Side-chain replacements in a nanobody against a RapZ C-terminal domain-containing protein

Target, a RapZ C-terminal domain-containing protein from Nocardiopsaceae: MQDVHVISFGYLHGDAPDDAHLVADLRDHFLNPAPHLPNLVFPDARVREHVLATPGVSALAEALVAAAEALVAGPGTEDVVLAVGCSGGEHRAPTVARDVAERLRGRGHTVDLAHRELRGHADHGQDRGEGRPARPV

Starting nanobody, numbered sequentially along the chain: EVQLVESGGGVVQPGGSLRLSCAASGFIIKRHDMYWYRQAAGIERELIATITYSGSTTYVDSVKGRFTISRDNSENTMYLQMNSLRAEDTGLYYCARDDFSNLGEYYWGQGTLVTVSS

Predicted complex (target, then binder):
Amino acid sequence: MQDVHVISFGYLHGDAPDDAHLVADLRDHFLNPAPHLPNLVFPDARVREHVLATPGVSALAEALVAAAEALVAGPGTEDVVLAVGCSGGEHRAPTVARDVAERLRGRGHTVDLAHRELRGHADHGQDRGEGRPARPV
Amino acid sequence: EVQLVESGGGVVQPGGSLRLSCAASGFIIKRHDMYWYRQAAGIERELIATITYSGSTTYVDSVKGRFTISRDNSENTMYLQMNSLRAEDTGLYYCARDDFSNLGEYYWGQGTLVTVSS
């Protein structure tokens, strides 16, 4: 059974997956929401709501789900890799990637989700969340 | 379905070495940043080493030069080579991965005990 790997990334960091079968570049058609969301970061519900309400974003997410399913339906047995990129990788890309992953899981797929520009939130106050993990730049 | 299982802990004399393993299932290790944490009695868990999805590594100062994090993608396993062990390295060692469905949380293993005693 094939898995689908959904990966969000930021083009500014130069870390786009080099093995993606599908790539969605959100930069030019879905404006950077950061000026409208001061001090808010993914996964804040307001960030998610703003991004998903952007005209065309939900339609793109649906199209990406359909594209991933087409690759899964093919005779090949390789896992499907879907990459979603925006400029910083902190608002648009992780929101869309999560939405696509949730849609694919709701349709019965096994989905592995990764956000390349995000990590566990060290200052979130969780008793299991230790200090912020050190991450090489 | 994500599971992490640590092994390789034990009792060792100061100056000795141990190699810990973290067997991963339910995901492909090479696509995720992975972490080693340790916890001494009465202390919060401490991040000690990171290996990123791209293979870059970092270490806390207290283990730099003594510990080496690595992975074997074909075995879906991460390792921590611990050399020149000291009494202060005693504790439970955990591997961890970000839980991107619940940001701010991790998937944790159950831990493997390392005891450095003379």
């Amino acid at each position: 059974m094939q898995d689908v790997h959904v990966i969000s990334f930021g083009y500014l960091h130069g870390d786009a997956p080099d093995d993606a079968h599908l790539v969605a570049d959100l930069r030019d058609h879905f404006l950077n929401p950061a000026p409208h969301l001061p001090n808010l970061v993914f996964p804040d519900a307001r960030v998610r709501e703003h991004v998903l309400a952007t005209p065309g974003v939900s339609a793109l997410a649906e199209a990406l789900v359909a594209a991933a399913e087409a690759l899964v339906a093919g005779p090949g047995t390789e896992d499907v890799v879907l990459a979603v990129g925006c400029s910083g990788g902190e608002h648009r890309a992780p929101t869309v990637a999560r939405d696509v992953a949730e849609r694919l899981r709701g349709r019965g797929h096994t989905v592995d989700l990764a956000h390349r520009e995000l990590r566990g939130h060290a200052d979130h106050g969780q008793d299991r969340g230790e200090g912020r993990p050190a991450r090489p730049v | 379905e994500v599971q992490l299982v640590e092994s390789g802990g034990g009792v060792v004399q100061p100056g000795g070495s141990l190699r810990l393993s973290c067997a991963a299932s339910g995901f492909i290790i090479k696509r995720h940043d992975m972490y080693w944490y340790r916890q001494a009695a009465g202390i919060e868990r401490e991040l000690i080493a990171t290996i990123t999805y791209s293979g870059s590594t970092t270490y806390v100062d207290s283990v730099k030069g003594r510990f080496t994090i690595s992975r074997d993608n074909s075995e879906n396993t991460m390792y921590l080579q611990m050399n020149s062990l000291r009494a202060e390295d005693t504790g439970l060692y955990y591997c961890a991965r970000d839980d991107f469905s619940n940001l701010g949380e991790y998937y944790w293993g159950q831990g493997t005990l390392v005891t450095v005693s003379s």

All structures and changes in binding described here were computed, not measured.

1. The first candidate carried Y106Q, replacing a CDR3 tyrosine that had no lasting contact with the target. Predicted binding was on par with that of the starting design. The glutamine could not be placed reliably, but the aromatic ring appeared dispensable.

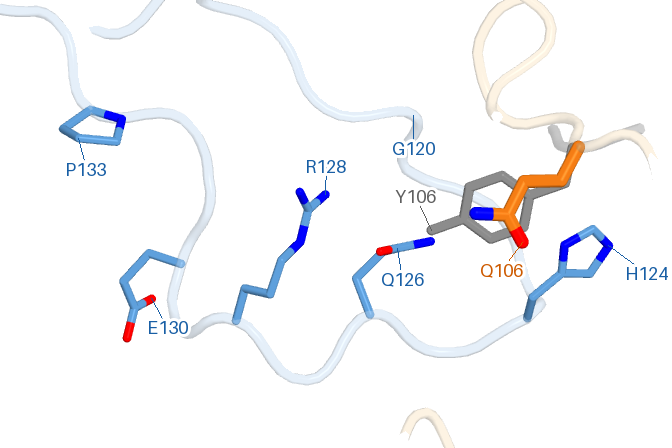
Y106Q near target Gly120 and Pro133, with the old side chain gray, the new one orange and target residues blue. These views use one predicted model apiece and draw its polar contacts as dashes; the description keeps to bonds found in a majority of the models.

2. I28S and R97I came together. In CDR1, Ile28 had rested against target His5, while Arg97 in CDR3 had formed a salt bridge with target Asp112. In silico, the pair lowered affinity. The new arrangement was uncertain, and losing either the packing or the charge pair could have been responsible.

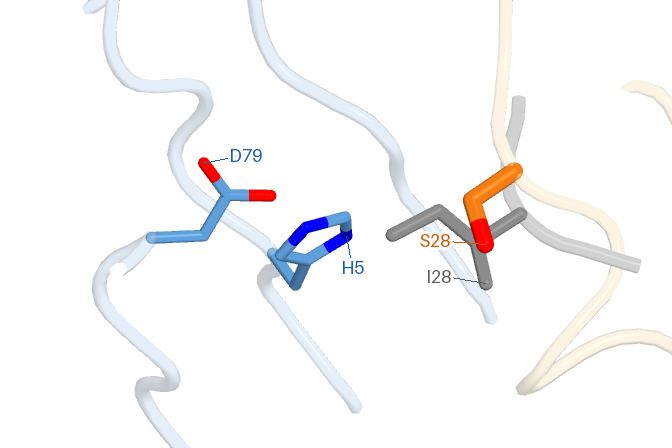
I28S, overlaid on the earlier design's pose, beside target His5 and Asp79.

3. Y35G removed a CDR1 ring that grazed target Arg119, and L103R put a charge where a CDR3 leucine had met target Phe42 and Pro43. The candidate was predicted to be about as potent a binder as the starting design. No dependable structure emerged to explain this tolerance.

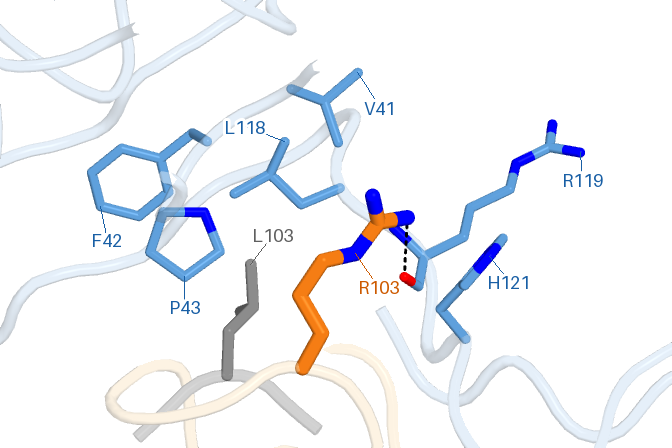
L103R near target Phe42, Pro43 and Leu118.

4. T58S in CDR2 and N102D in CDR3 altered residues without a regular partner on the target. Probably, by the prediction, they left the nanobody binding just as tightly. Their placement was unresolved, but neither position seemed to have much to lose.

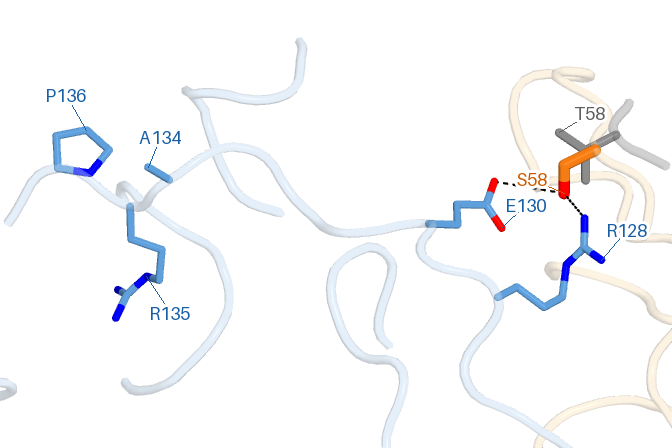
T58S with target Arg128, Glu130 and Arg135.

5. F100R replaced a CDR3 phenylalanine that lay along target strand residues Leu113, Ala114 and His115. It left the nanobody a weaker predicted binder, with no well-defined pose. A flat, nonpolar ring presumably covered this strand better than a flexible, charged chain could.

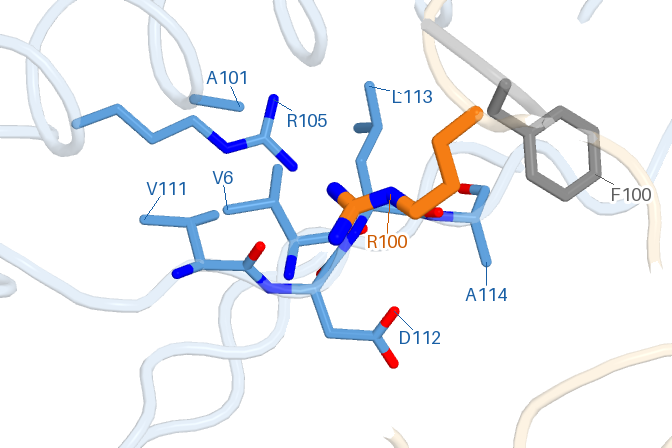
F100R, overlaid on the earlier design's pose, near target Leu113 and Ala114.

6. Y106L put leucine in place of the unengaged Tyr106. Modelled binding matched that of the starting design, which remained the best so far. In a shifted pose, Leu106 touched target His121 and binder Tyr35 hydrogen-bonded to that histidine, while framework Leu47 left target Pro133. These gains and losses may have cancelled.

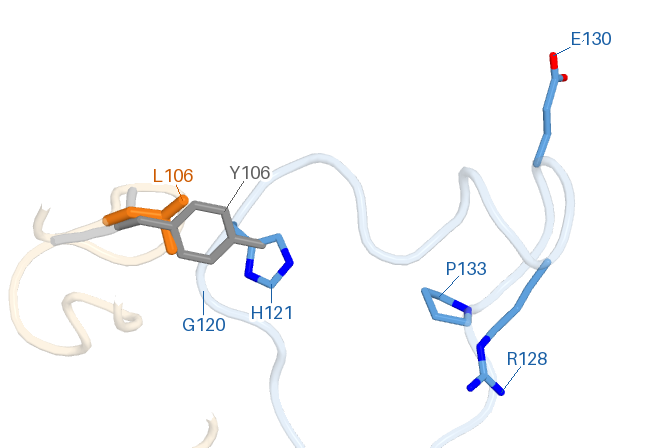
Y106L beside target Gly120, His121 and Pro133.

7. D98P replaced a CDR3 aspartate that hydrogen-bonded to the backbone of target Gly120. In silico, affinity fell. The resulting geometry was unclear, but proline lacks a polar side chain and restricts the backbone, so it may have both removed the bond and distorted the loop.

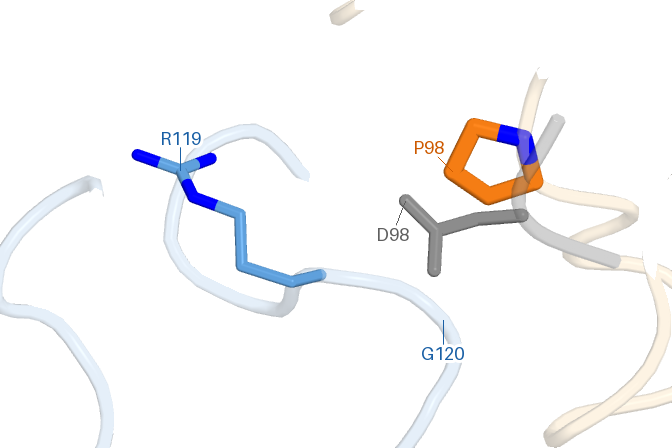
D98P near target Arg119 and Gly120.

8. I28K exchanged the isoleucine against target His5 for lysine. The candidate was predicted to bind more potently and became the best design so far. The pose moved, with Lys28 still against His5. A positive charge may have suited the nearby target Asp79, although no salt bridge appeared and the contacts alone did not explain the gain.

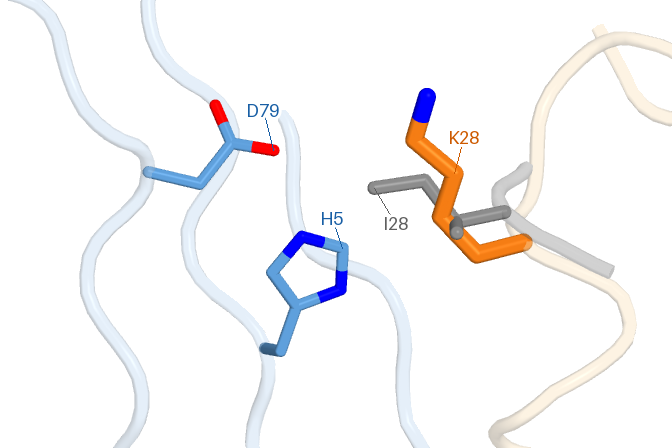
I28K with target His5 and Asp79.

9. With Lys28 carried forward, D33R reversed the charge of a CDR1 aspartate paired with target Arg119. The nanobody was expected to bind just as tightly, and the replacement was not kept. After a shift, Arg33 lay against Arg119 and hydrogen-bonded to the backbones of target Arg116 and Leu118. Those bonds perhaps offset the lost salt bridge and the closeness of like charges.

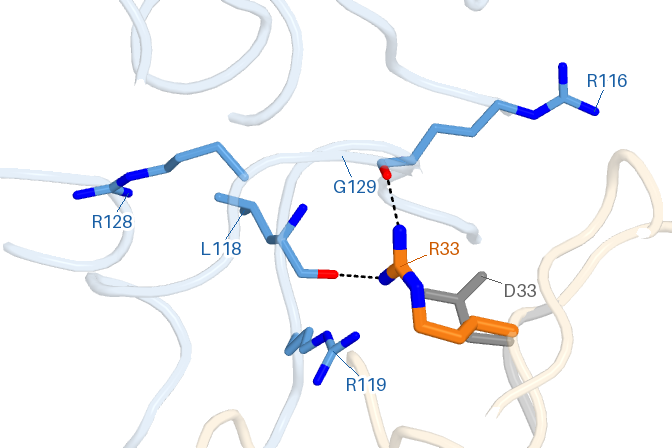
D33R among target Arg116, Leu118 and Arg119.

10. F100R, now alongside Lys28, removed the ring covering target Leu113, Ala114 and His115. It left a far weaker predicted binder than the best design so far. No reliable pose was found, and the loss again suggested that arginine could not reproduce the ring's packing.

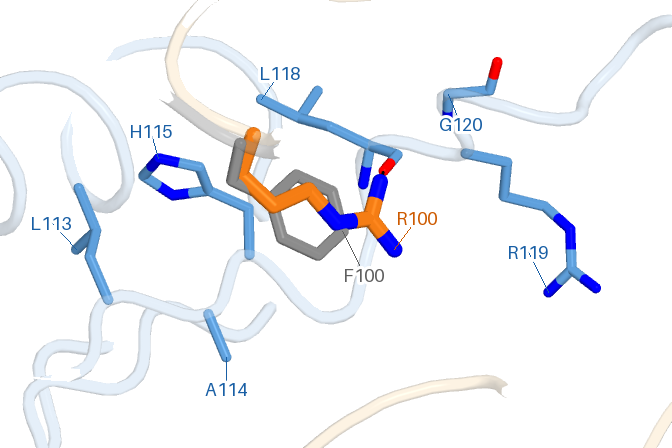
F100R beside target Leu113, Ala114 and His115.

11. The same replacement over the strand, F100R, was combined with T52S, at a CDR2 threonine that only brushed target Arg119. Computed binding was far worse than that of the best design so far. Neither residue could be located with confidence. Since F100R alone had been very costly, it probably accounted for the result.

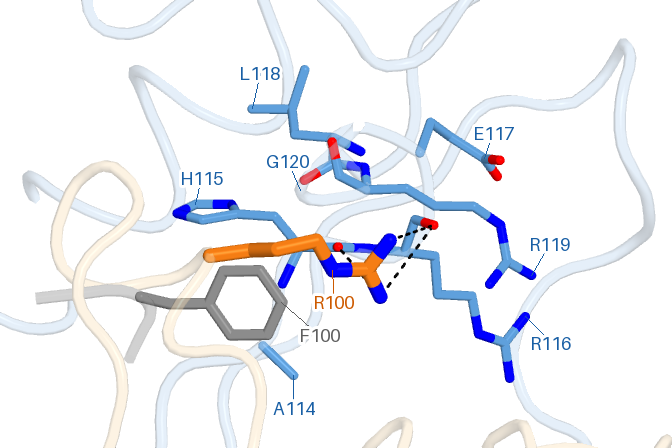
F100R near target Ala114, His115 and Arg116.

12. R31Y and D98Q came together. In CDR1, Arg31 had touched target His5 and Ile7 and paired with target Asp19, while Asp98 had bonded to the backbone of target Gly120. In silico, the pair raised affinity, and both were carried forward. Tyr31 lay against all three of the arginine's partners and hydrogen-bonded to Asp19. Gln98 kept the backbone bond and added packing on target Arg119, and the shifted pose gave binder Lys28 a salt bridge with target Asp79. Any of these could have helped, so neither replacement could take sole credit.

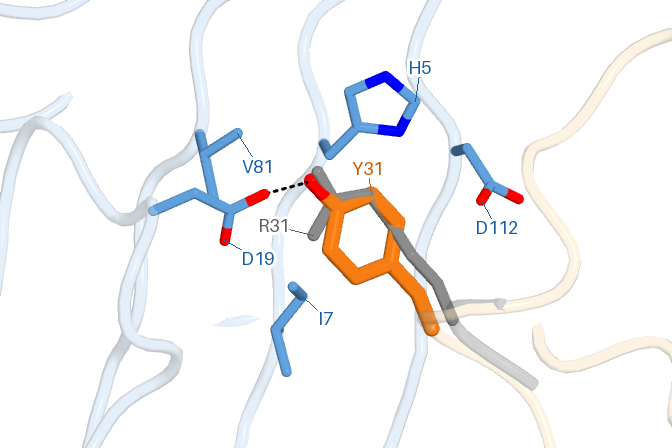
R31Y with target His5, Ile7 and Asp19.

13. Y31E put glutamate in place of the tyrosine contacting target His5, Ile7 and Asp19. The candidate was predicted to be far less potent at binding than the best design so far. Its pose was uncertain, but the replacement plausibly sacrificed ring packing while bringing a negative charge toward Asp19.

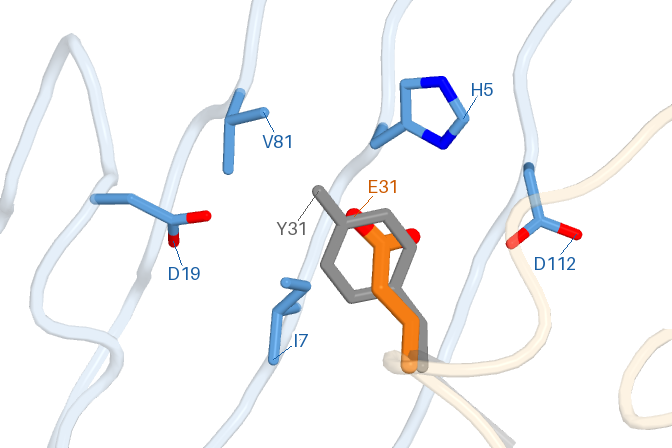
Y31E near target His5, Ile7 and Asp19.

14. Y53F removed the hydroxyl from a CDR2 tyrosine resting on target Arg116. In the model, it left the nanobody binding about as tightly, and tyrosine was retained. Phe53 kept the contact, while a shift let binder Tyr37 touch and hydrogen-bond to target His121. The ring seemed sufficient at position 53.

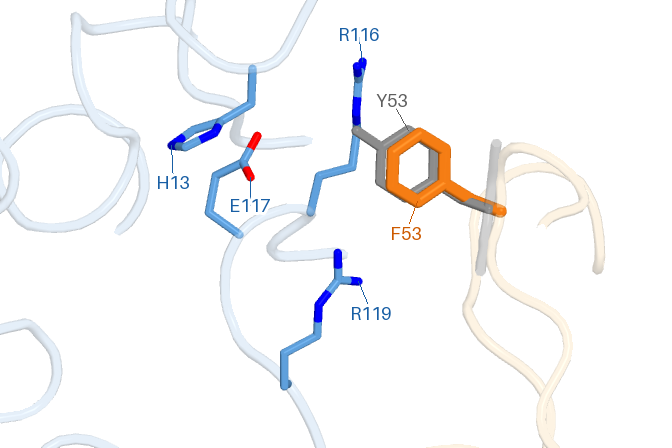
Y53F beside target Arg116 and Arg119.

15. Y31K substituted lysine for the tyrosine on target His5, Ile7 and Asp19. It left the nanobody a much weaker predicted binder. The lysine had no trustworthy placement, although its charge complemented Asp19. With both glutamate and lysine faring poorly, this patch apparently valued the tyrosine's broad ring and hydroxyl above charge.

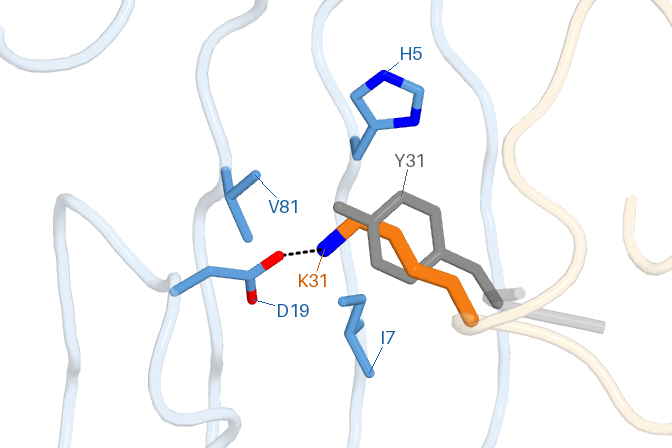
Y31K with target His5, Ile7, Asp19 and Val81.

16. S101W enlarged a CDR3 serine that hydrogen-bonded to target Arg105. Predicted binding was far better than that of the best design so far, and the replacement was kept. Trp101 spread across target helix residues Arg98, Ala101, Glu102 and Arg105 and strand residues Val111 and Leu113. In the adjusted pose, the backbones of binder Phe100 and Trp101 bonded to target Arg98, binder Tyr53 settled against target Asp15, and binder Lys28 left target His5. The large indole probably filled a groove between helix and strand, burying surface that serine could not reach.

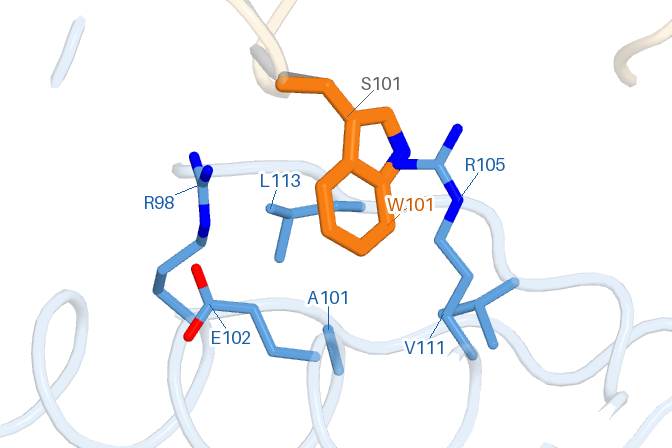
S101W among target Arg98, Ala101, Glu102, Arg105, Val111 and Leu113.

17. Q98R and W101G replaced the glutamine bonded to the backbones of target Leu118 and Gly120 and the tryptophan between helix and strand. In silico, affinity dropped sharply. Binder Arg98 still engaged the target loop, bonding to the backbones of Leu118 and Arg119, but Gly101 made no persistent contact, and Phe100 lost its bond to target Arg98. Emptying the groove was a likely cause, though the replacements were not tested separately.

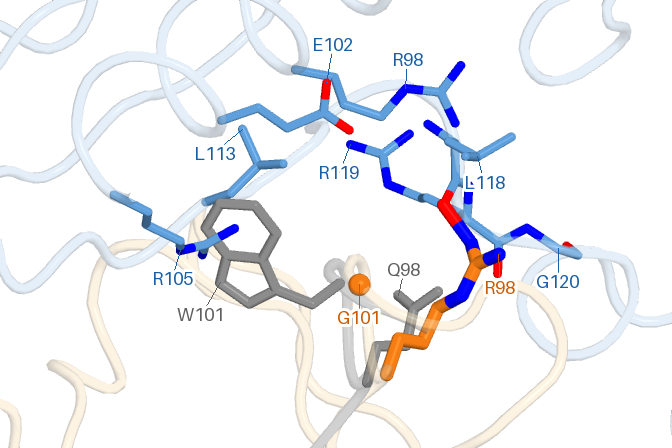
Q98R and W101G with target Arg98, Arg105, Leu113, Leu118 and Arg119.

18. R97D reversed the charge of the arginine paired with target Asp112. It was predicted to render the nanobody less potent at binding than the best design so far. Asp97 found no stable partner. As the pose moved, some packing formed elsewhere, but other contacts disappeared, including the bond from binder Phe100 to target Arg98. The missing salt bridge was the simplest explanation, and it also fitted the earlier candidate containing R97I.

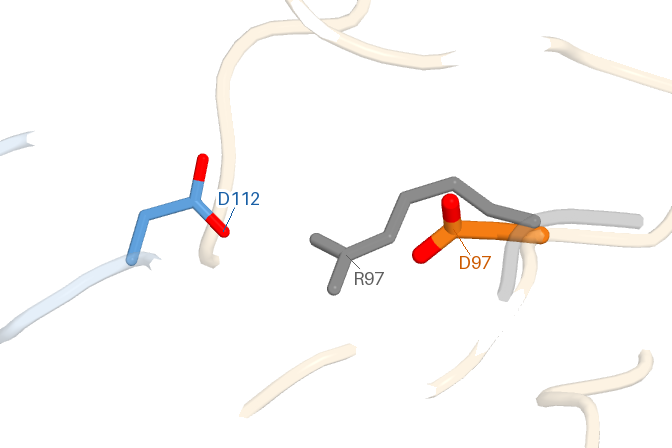
R97D beside target Asp112.

The best design overall was candidate 16, which carried I28K, R31Y, D98Q and S101W. It was predicted to bind far better than the starting nanobody, through a confidently modelled interface.

Final sequence: EVQLVESGGGVVQPGGSLRLSCAASGFKIKYHDMYWYRQAAGIERELIATITYSGSTTYVDSVKGRFTISRDNSENTMYLQMNSLRAEDTGLYYCARQDFWNLGEYYWGQGTLVTVSS

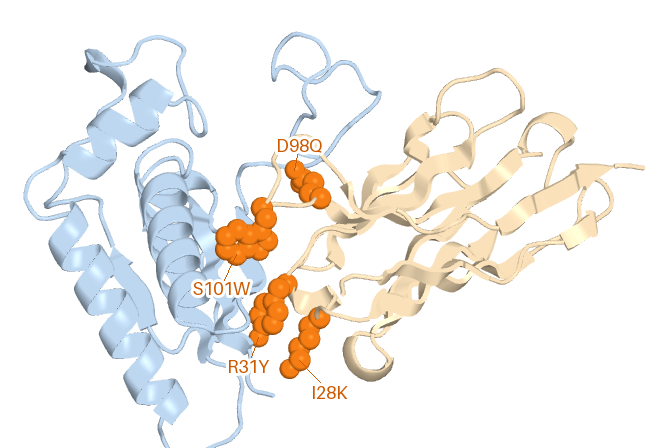
The whole final complex, with the target pale blue, the binder pale orange and side chains that differ from the start as orange spheres.

The predictions favored an interface built around aromatic side chains: tryptophan at binder position 101 between the target's helix and strand, phenylalanine at 100 along that strand, and tyrosine at 31 over target His5 and Ile7, with a hydrogen bond to Asp19. Around these, they favored positive residues facing target acids, with Arg97 opposite Asp112 and Lys28 opposite Asp79. Position 98 suited a polar side chain, such as glutamine, that could bond to the target's loop backbone.

They disfavored arginine at 100, glutamate or lysine at 31, proline at 98, an acid at 97 and a small residue at 101. The replacements tried at binder positions 33, 35, 53, 58, 102, 103 and 106 made little predicted difference, even where they altered contacts.